Editing a minibinder against a DUF6916 family protein from Oceanicaulis

The target, a DUF6916 family protein from Oceanicaulis, or possibly one domain of it: MTTIEKLTADIFKPLVGETFDMEGRSLTLKTVSEGKAPTPSLPTPFTLEFSGPEDFHPMSAYALSHDAIGSHDLLIHRVGPSDEPLFQIIFG

The starting minibinder, 86 residues long: SAREALDRVRELLAVMDRAPPFMKRGFFQHIVAYAKAALELGGDEELERIVRETMRLAKREGDRILYDDTRVLEEMIIRWRERRRQ

Co-folded model of the target and the binder:
Amino acid sequence: MTTIEKLTADIFKPLVGETFDMEGRSLTLKTVSEGKAPTPSLPTPFTLEFSGPEDFHPMSAYALSHDAIGSHDLLIHRVGPSDEPLFQIIFG
Amino acid sequence: SAREALDRVRELLAVMDRAPPFMKRGFFQHIVAYAKAALELGGDEELERIVRETMRLAKREGDRILYDDTRVLEEMIIRWRERRRQ
């Protein structure tokens, strides 16, 4: 069983600037942005923003991997329109 | 186990119904993570129901991203069925 509950903003913050693999694609983590849960019973939402290949147009869930997190199938969205190829993974 | 994964999907759907709209996309991220394991139980009827319910929610809220993500789960179910036919 994957341990997606381990994936918190605090796990990713020290990894800003590092390169992750997404099914053979190199994505570089640029920012970790935390939101605020409206009640204490809900998890803290956060968003990862990556730079990556110009030809990547995600339409699926893809396996993101890094030594610190292992491998997890995650939904990813290209942000745009933009001159830079930027991507977001949203956790909530 | 795949049973535990299906139980997690049900729990996440209940939490998602209570969550504000901006958080629903993030909860669906977790649902997809468990759906692959749940499919090992042959639980595609349960996941199909979840897909239909989530698409209805996404349309009601006008959340195109959530709708598109729900279609990813639907495609996972279809591909899983095709593998079992081989």

The site includes the target's helical I4, the strand residues D73, L74, I90 and F91, and loops carrying P38, S60 and L75. The starting binder meets it mainly with helix 2, supported by helix 4. Every structure and binding effect described here is computed, not measured. Each step edits the baseline, meaning the best design so far.

Step 1. If M23E and Q29Y were the only differences from the baseline, would predicted binding remain the same?

Result: No, it is predicted to decrease. In helix 2, binder M23 rests against target P38, L42 and P45. Binder Q29 lies against target L74, L75 and F91 and hydrogen-bonds to the backbone of L75 and I90. The variant cannot be placed reliably. A charge beside nonpolar residues or the loss of those bonds could be responsible.

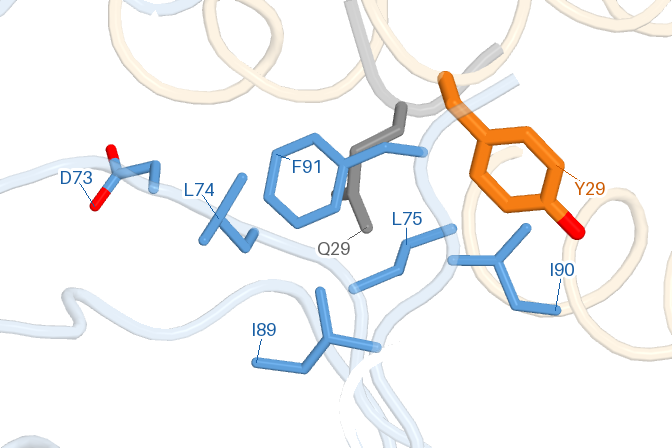
Q29Y near target L74, L75 and I90, with the old side chain gray, the new one orange and target residues blue. Dashes in these pictures mark polar contacts in a single prediction; the description keeps to bonds found in a majority of the models.

Step 2. How does the variant with F28Y and Q29R compare with the baseline in predicted affinity?

Result: It is predicted to fall short. Binder F28, in helix 2, only grazes target L75, and the variant's placement is uncertain. Arginine may be unable to reproduce the backbone bonds of binder Q29, although the two edits cannot be judged separately.

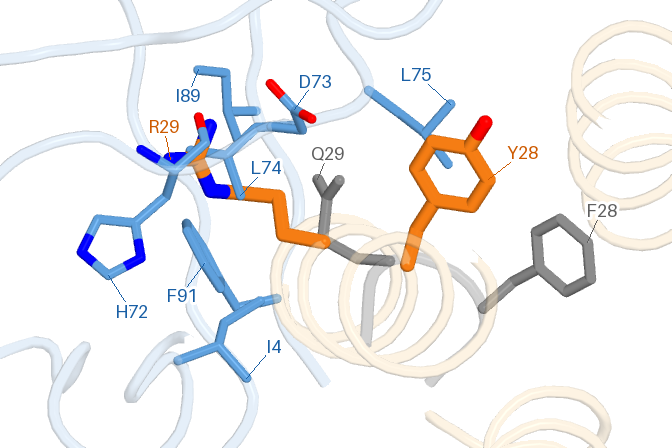
F28Y and Q29R, overlaid on the earlier pose, near target I4, D73, L75 and F91.

Step 3. True or false: relative to the baseline, V32A is predicted to favor binding.

Result: False; it is predicted to disfavor binding. Binder V32, in helix 2, sits against target L75. No dependable pose emerges with alanine, which is probably too small to fill the same space.

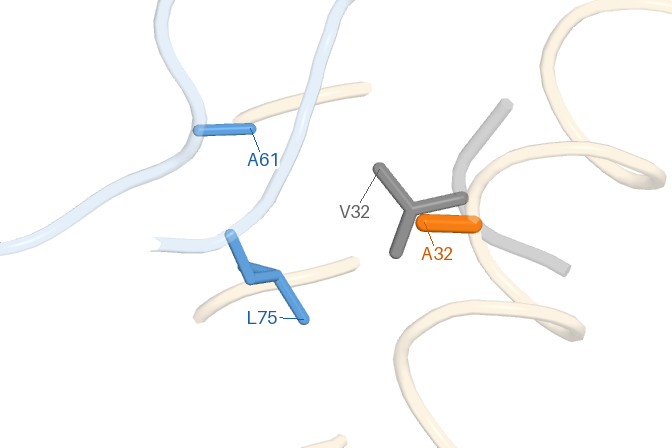
V32A with target A61 and L75.

Step 4. Which tag fits the predicted binding of V32E: better, worse or tie?

Result: Worse. A charged side chain replaces the valine beside target L75, and the new contacts are uncertain. Together with V32A, this suggests that the position needs both some bulk and a nonpolar surface.

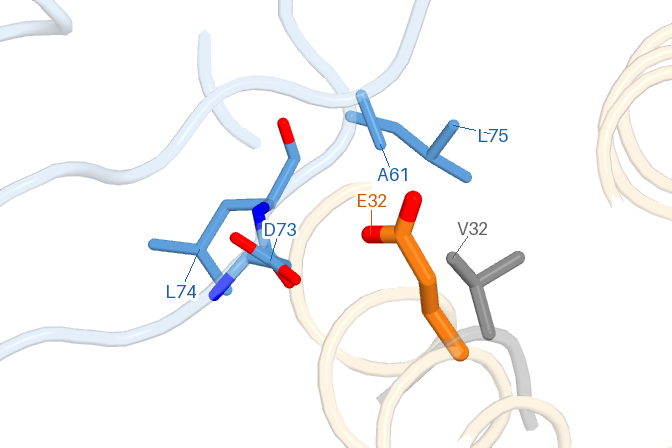
V32E, overlaid on the earlier pose, with target A61, D73, L74 and L75.

Step 5. So if I introduce M23Q, does predicted binding go down?

Result: Yes, it is expected to drop. The variant has no clear pose, but glutamine's polar amide probably suits the nonpolar patch of target P38, L42 and P45 less well than methionine does.

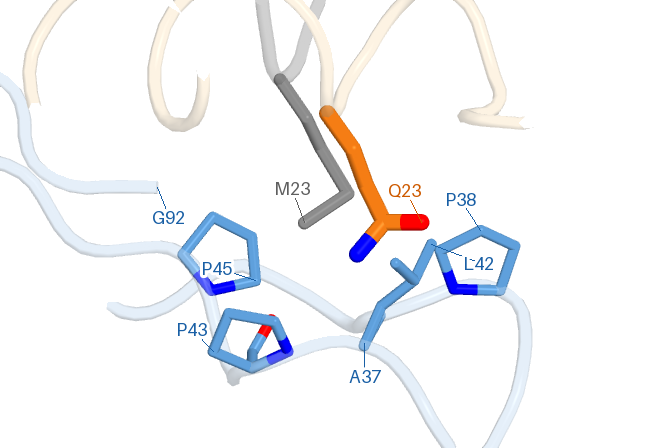
M23Q, overlaid on the earlier pose, near target P38, L42 and P45.

Step 6. Would G26H with F27L help or hurt the modelled interaction?

Result: Hurt. In helix 2, binder G26 shares a backbone hydrogen bond with target G92, while binder F27 touches target L42, P43 and G92. The variant's contacts are unresolved. Histidine may crowd the close backbone approach, or leucine may cover less surface than the ring.

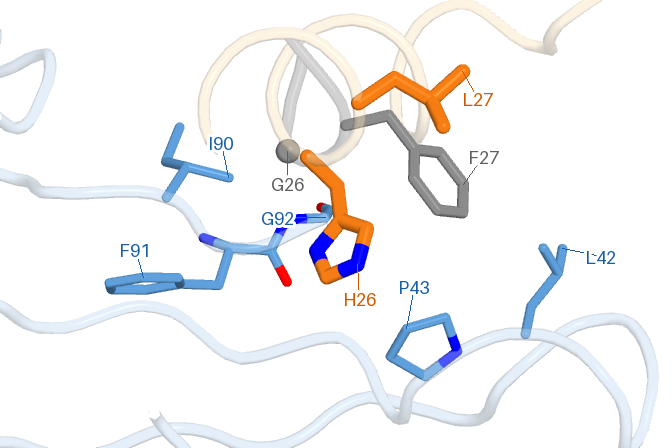
G26H and F27L near target L42, P43 and G92.

Step 7. If R25K and R79P were the only differences from the baseline, would predicted binding remain the same?

Result: No, it is expected to decrease. Binder R25 in helix 2 only brushes target I90, as binder R79 in helix 4 does target S60, and the variant's placement is unclear. Such light contacts explain little. Proline may disrupt helix 4, but it is not tested alone.

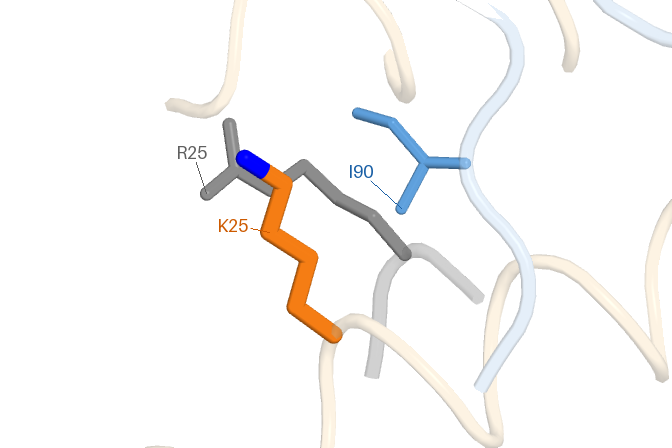
R25K, overlaid on the earlier pose, with target I90.

Step 8. How does F28Q compare with the baseline in predicted affinity?

Result: It is predicted to outperform the baseline, and is kept. Binder Q28 settles against target L75, which phenylalanine only grazes, and the pose shifts. Binder Q29 gains target I4, and binder V32 moves from target L75 to A61 and D73. Binder M23 and F27 lose target P38 and G92, respectively. The slimmer side chain may let helix 2 seat more favorably.

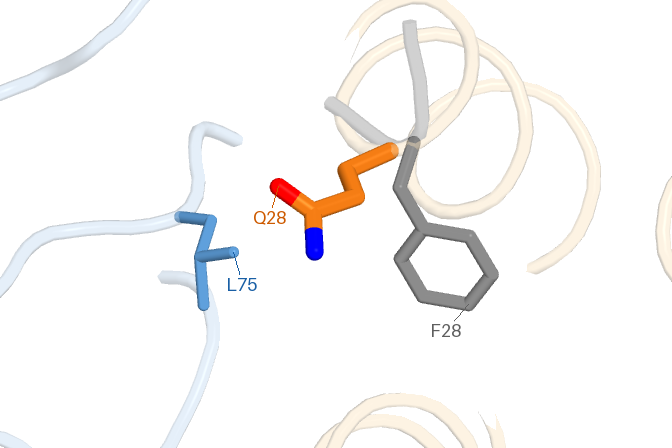
F28Q with target L75.

Step 9. True or false: relative to the baseline, M23L with I78R is predicted to favor binding.

Result: True, and both edits carry forward. Binder M23 has no lasting contact in the shifted pose, whereas L23 reaches target P38. Binder position 78, in helix 4, makes no steady contact before or after. The restored nonpolar contact is a plausible cause, but neither edit is isolated.

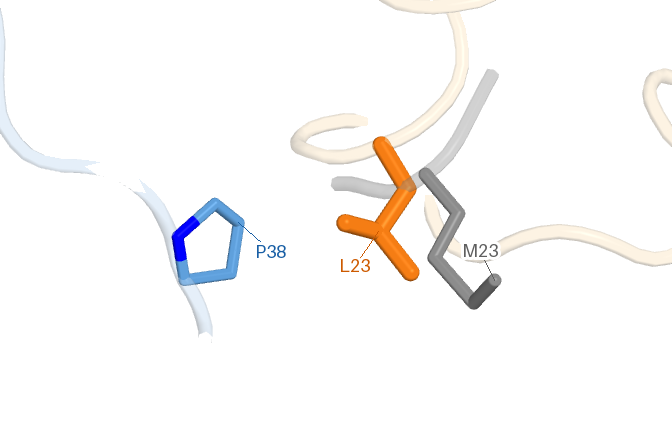
M23L with target P38.

Step 10. Which tag fits the predicted binding of Q29L: better, worse or tie?

Result: Worse, by a large margin. Binder Q29 sits among target I4, L74 and L75 and still bonds to the backbone of L75 and I90. The variant has no reliable pose. Leucine's side chain cannot form hydrogen bonds, and with the tyrosine and arginine variants also losing, glutamine's particular shape and amide appear to matter.

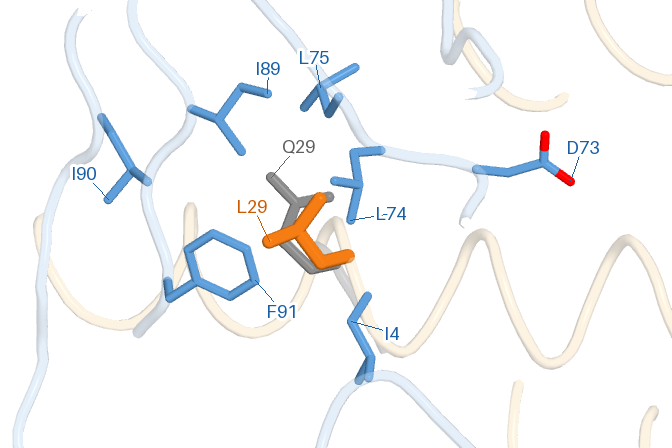
Q29L near target I4, L74, L75 and I90.

Step 11. So if I introduce E75K, does predicted binding go down?

Result: Yes, it is predicted to drop. Binder E75, in helix 4, rests against target S60. Lysine instead touches target M59 and hydrogen-bonds to its backbone. These contacts do not explain the loss, though the reversed charge may contribute.

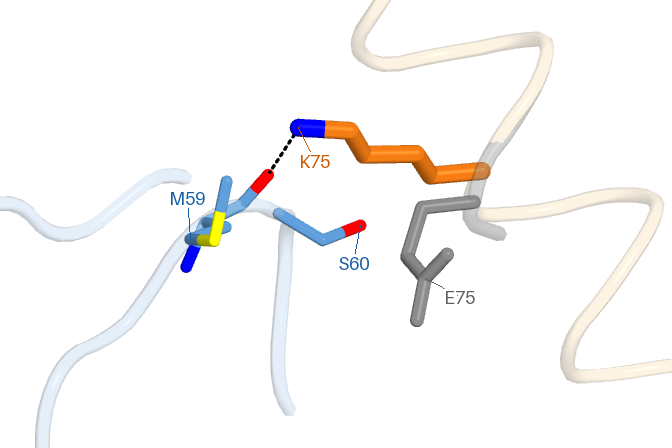
E75K with target M59 and S60.

Step 12. Would A33L with R79Q help or hurt the modelled interaction?

Result: Hurt, severely. Binder A33, in helix 2, sits against target I4. By now binder R79 forms a salt bridge with target E23, bonds to the backbone of A61 and lies against Y62. The variant cannot be placed with confidence. Glutamine lacks the charge for that bridge, and leucine may crowd target I4; either could account for the loss.

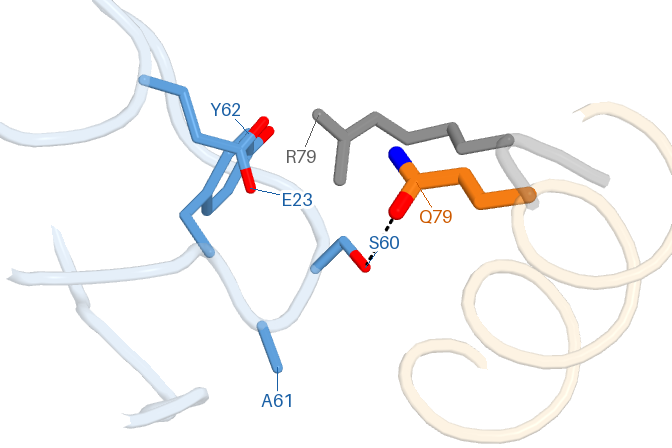
R79Q with target E23, S60, A61 and Y62.

Step 13. If D69L were the only difference from the baseline, would predicted binding remain the same?

Result: No, it is predicted to increase greatly, and the edit is kept. Binder D69, in helix 4, has no stable target contact in this baseline, and leucine only skims target L75. So light a touch hardly explains the gain. Removing a charge from beside a nonpolar surface may be what helps.

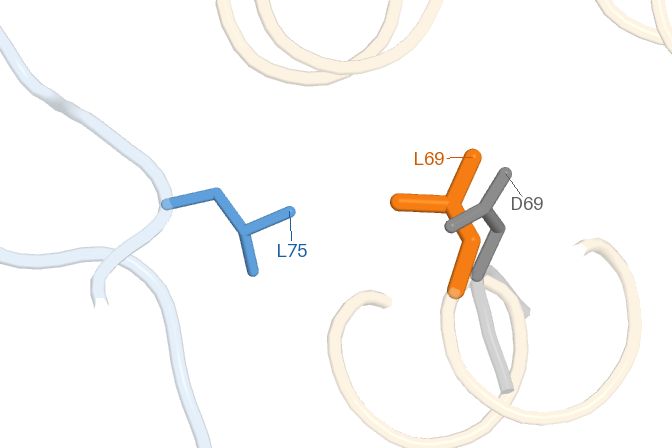
D69L with target L75.

Step 14. How does R52N compare with the baseline in predicted affinity?

Result: The predictions match closely, and the baseline stays. Binder position 52 is in helix 3, where neither arginine nor asparagine steadily engages the target, which probably explains the tie.

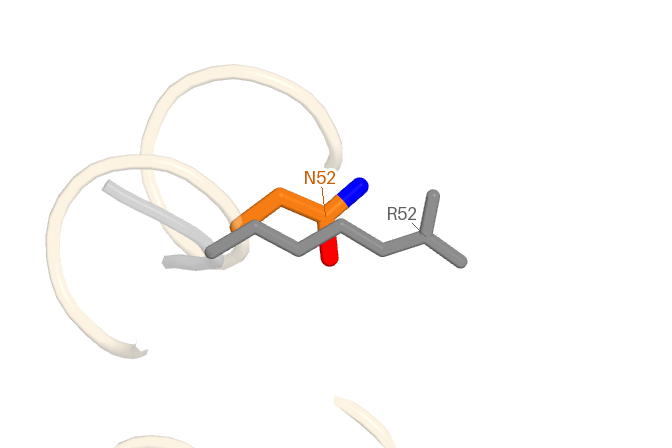
R52N, with no target residue close enough to be drawn.

Step 15. True or false: relative to the baseline, V15A with R25V is predicted to favor binding.

Result: True, and both edits join the baseline. Binder R25 only brushes target G92, whereas V25 nestles against target I90, a natural pairing of nonpolar side chains. Binder position 15, in helix 1, has no lasting target contact either way. The new packing may drive the gain, but the edits are not separated.

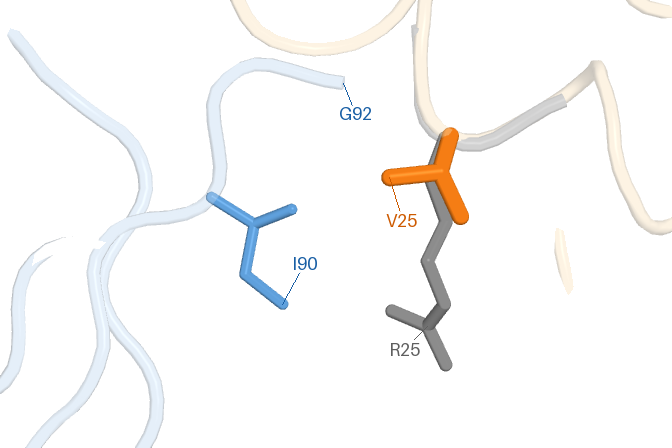
R25V with target I90 and G92.

Step 16. Which tag fits the predicted binding of V72L with R79M: better, worse or tie?

Result: Worse, by far. Binder V72, in helix 4, fits against target S60 and L75, and binder R79 holds target E23, A61 and Y62. The variant's pose is uncertain. Leucine may be too bulky, and methionine cannot form the salt bridge. As in step 12, losing arginine is a suspect, but it is never replaced alone.

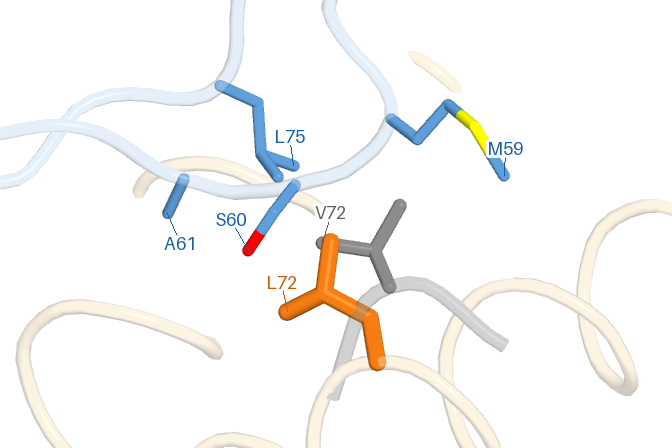
V72L with target M59, S60, A61 and L75.

The best design comes from step 15 and carries V15A, M23L, R25V, F28Q, D69L and I78R. It is predicted to bind far better than the start, with a confidently modelled interface.

Its sequence: SAREALDRVRELLAAMDRAPPFLKVGFQQHIVAYAKAALELGGDEELERIVRETMRLAKREGDRILYDLTRVLEEMIRRWRERRRQ

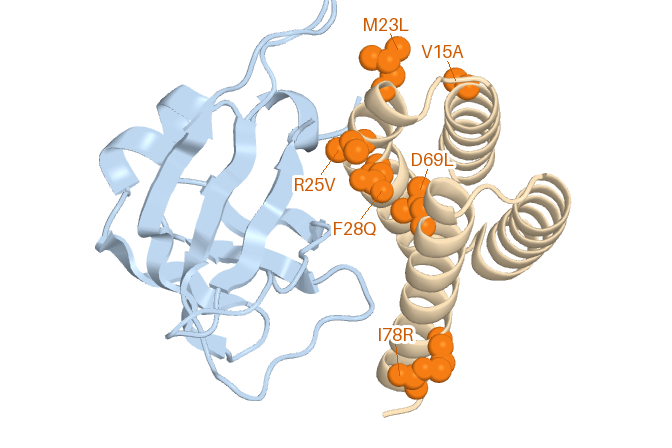
The final complex, with the target pale blue, the binder pale orange and side chains that differ from the start as orange spheres.

The predictions favor a binder whose helix 2 centers on Q29, bonded to the backbone of target L75 and I90. Around it, they favor modest nonpolar side chains: binder L23 on target P38, V25 on I90, and V32 on A61 and D73. Glutamine is preferred to phenylalanine at binder position 28, beside target L75. Binder H30 covers target I4, binder A33 and Y34 meet target T2, and binder K36 pairs with target D73.

In helix 4, the favored design has leucine rather than aspartate at 69, compact V72 against target S60 and L75, E75 beside target M59 and S60, and positively charged R79 reaching target E23. The predictions argue against replacing binder Q29, putting polar residues at 23, shrinking or charging 32, and reversing the charge at 75. Less certainly, because the evidence comes from paired edits, they also discourage added bulk at 26, 33 or 72 and the loss of R79.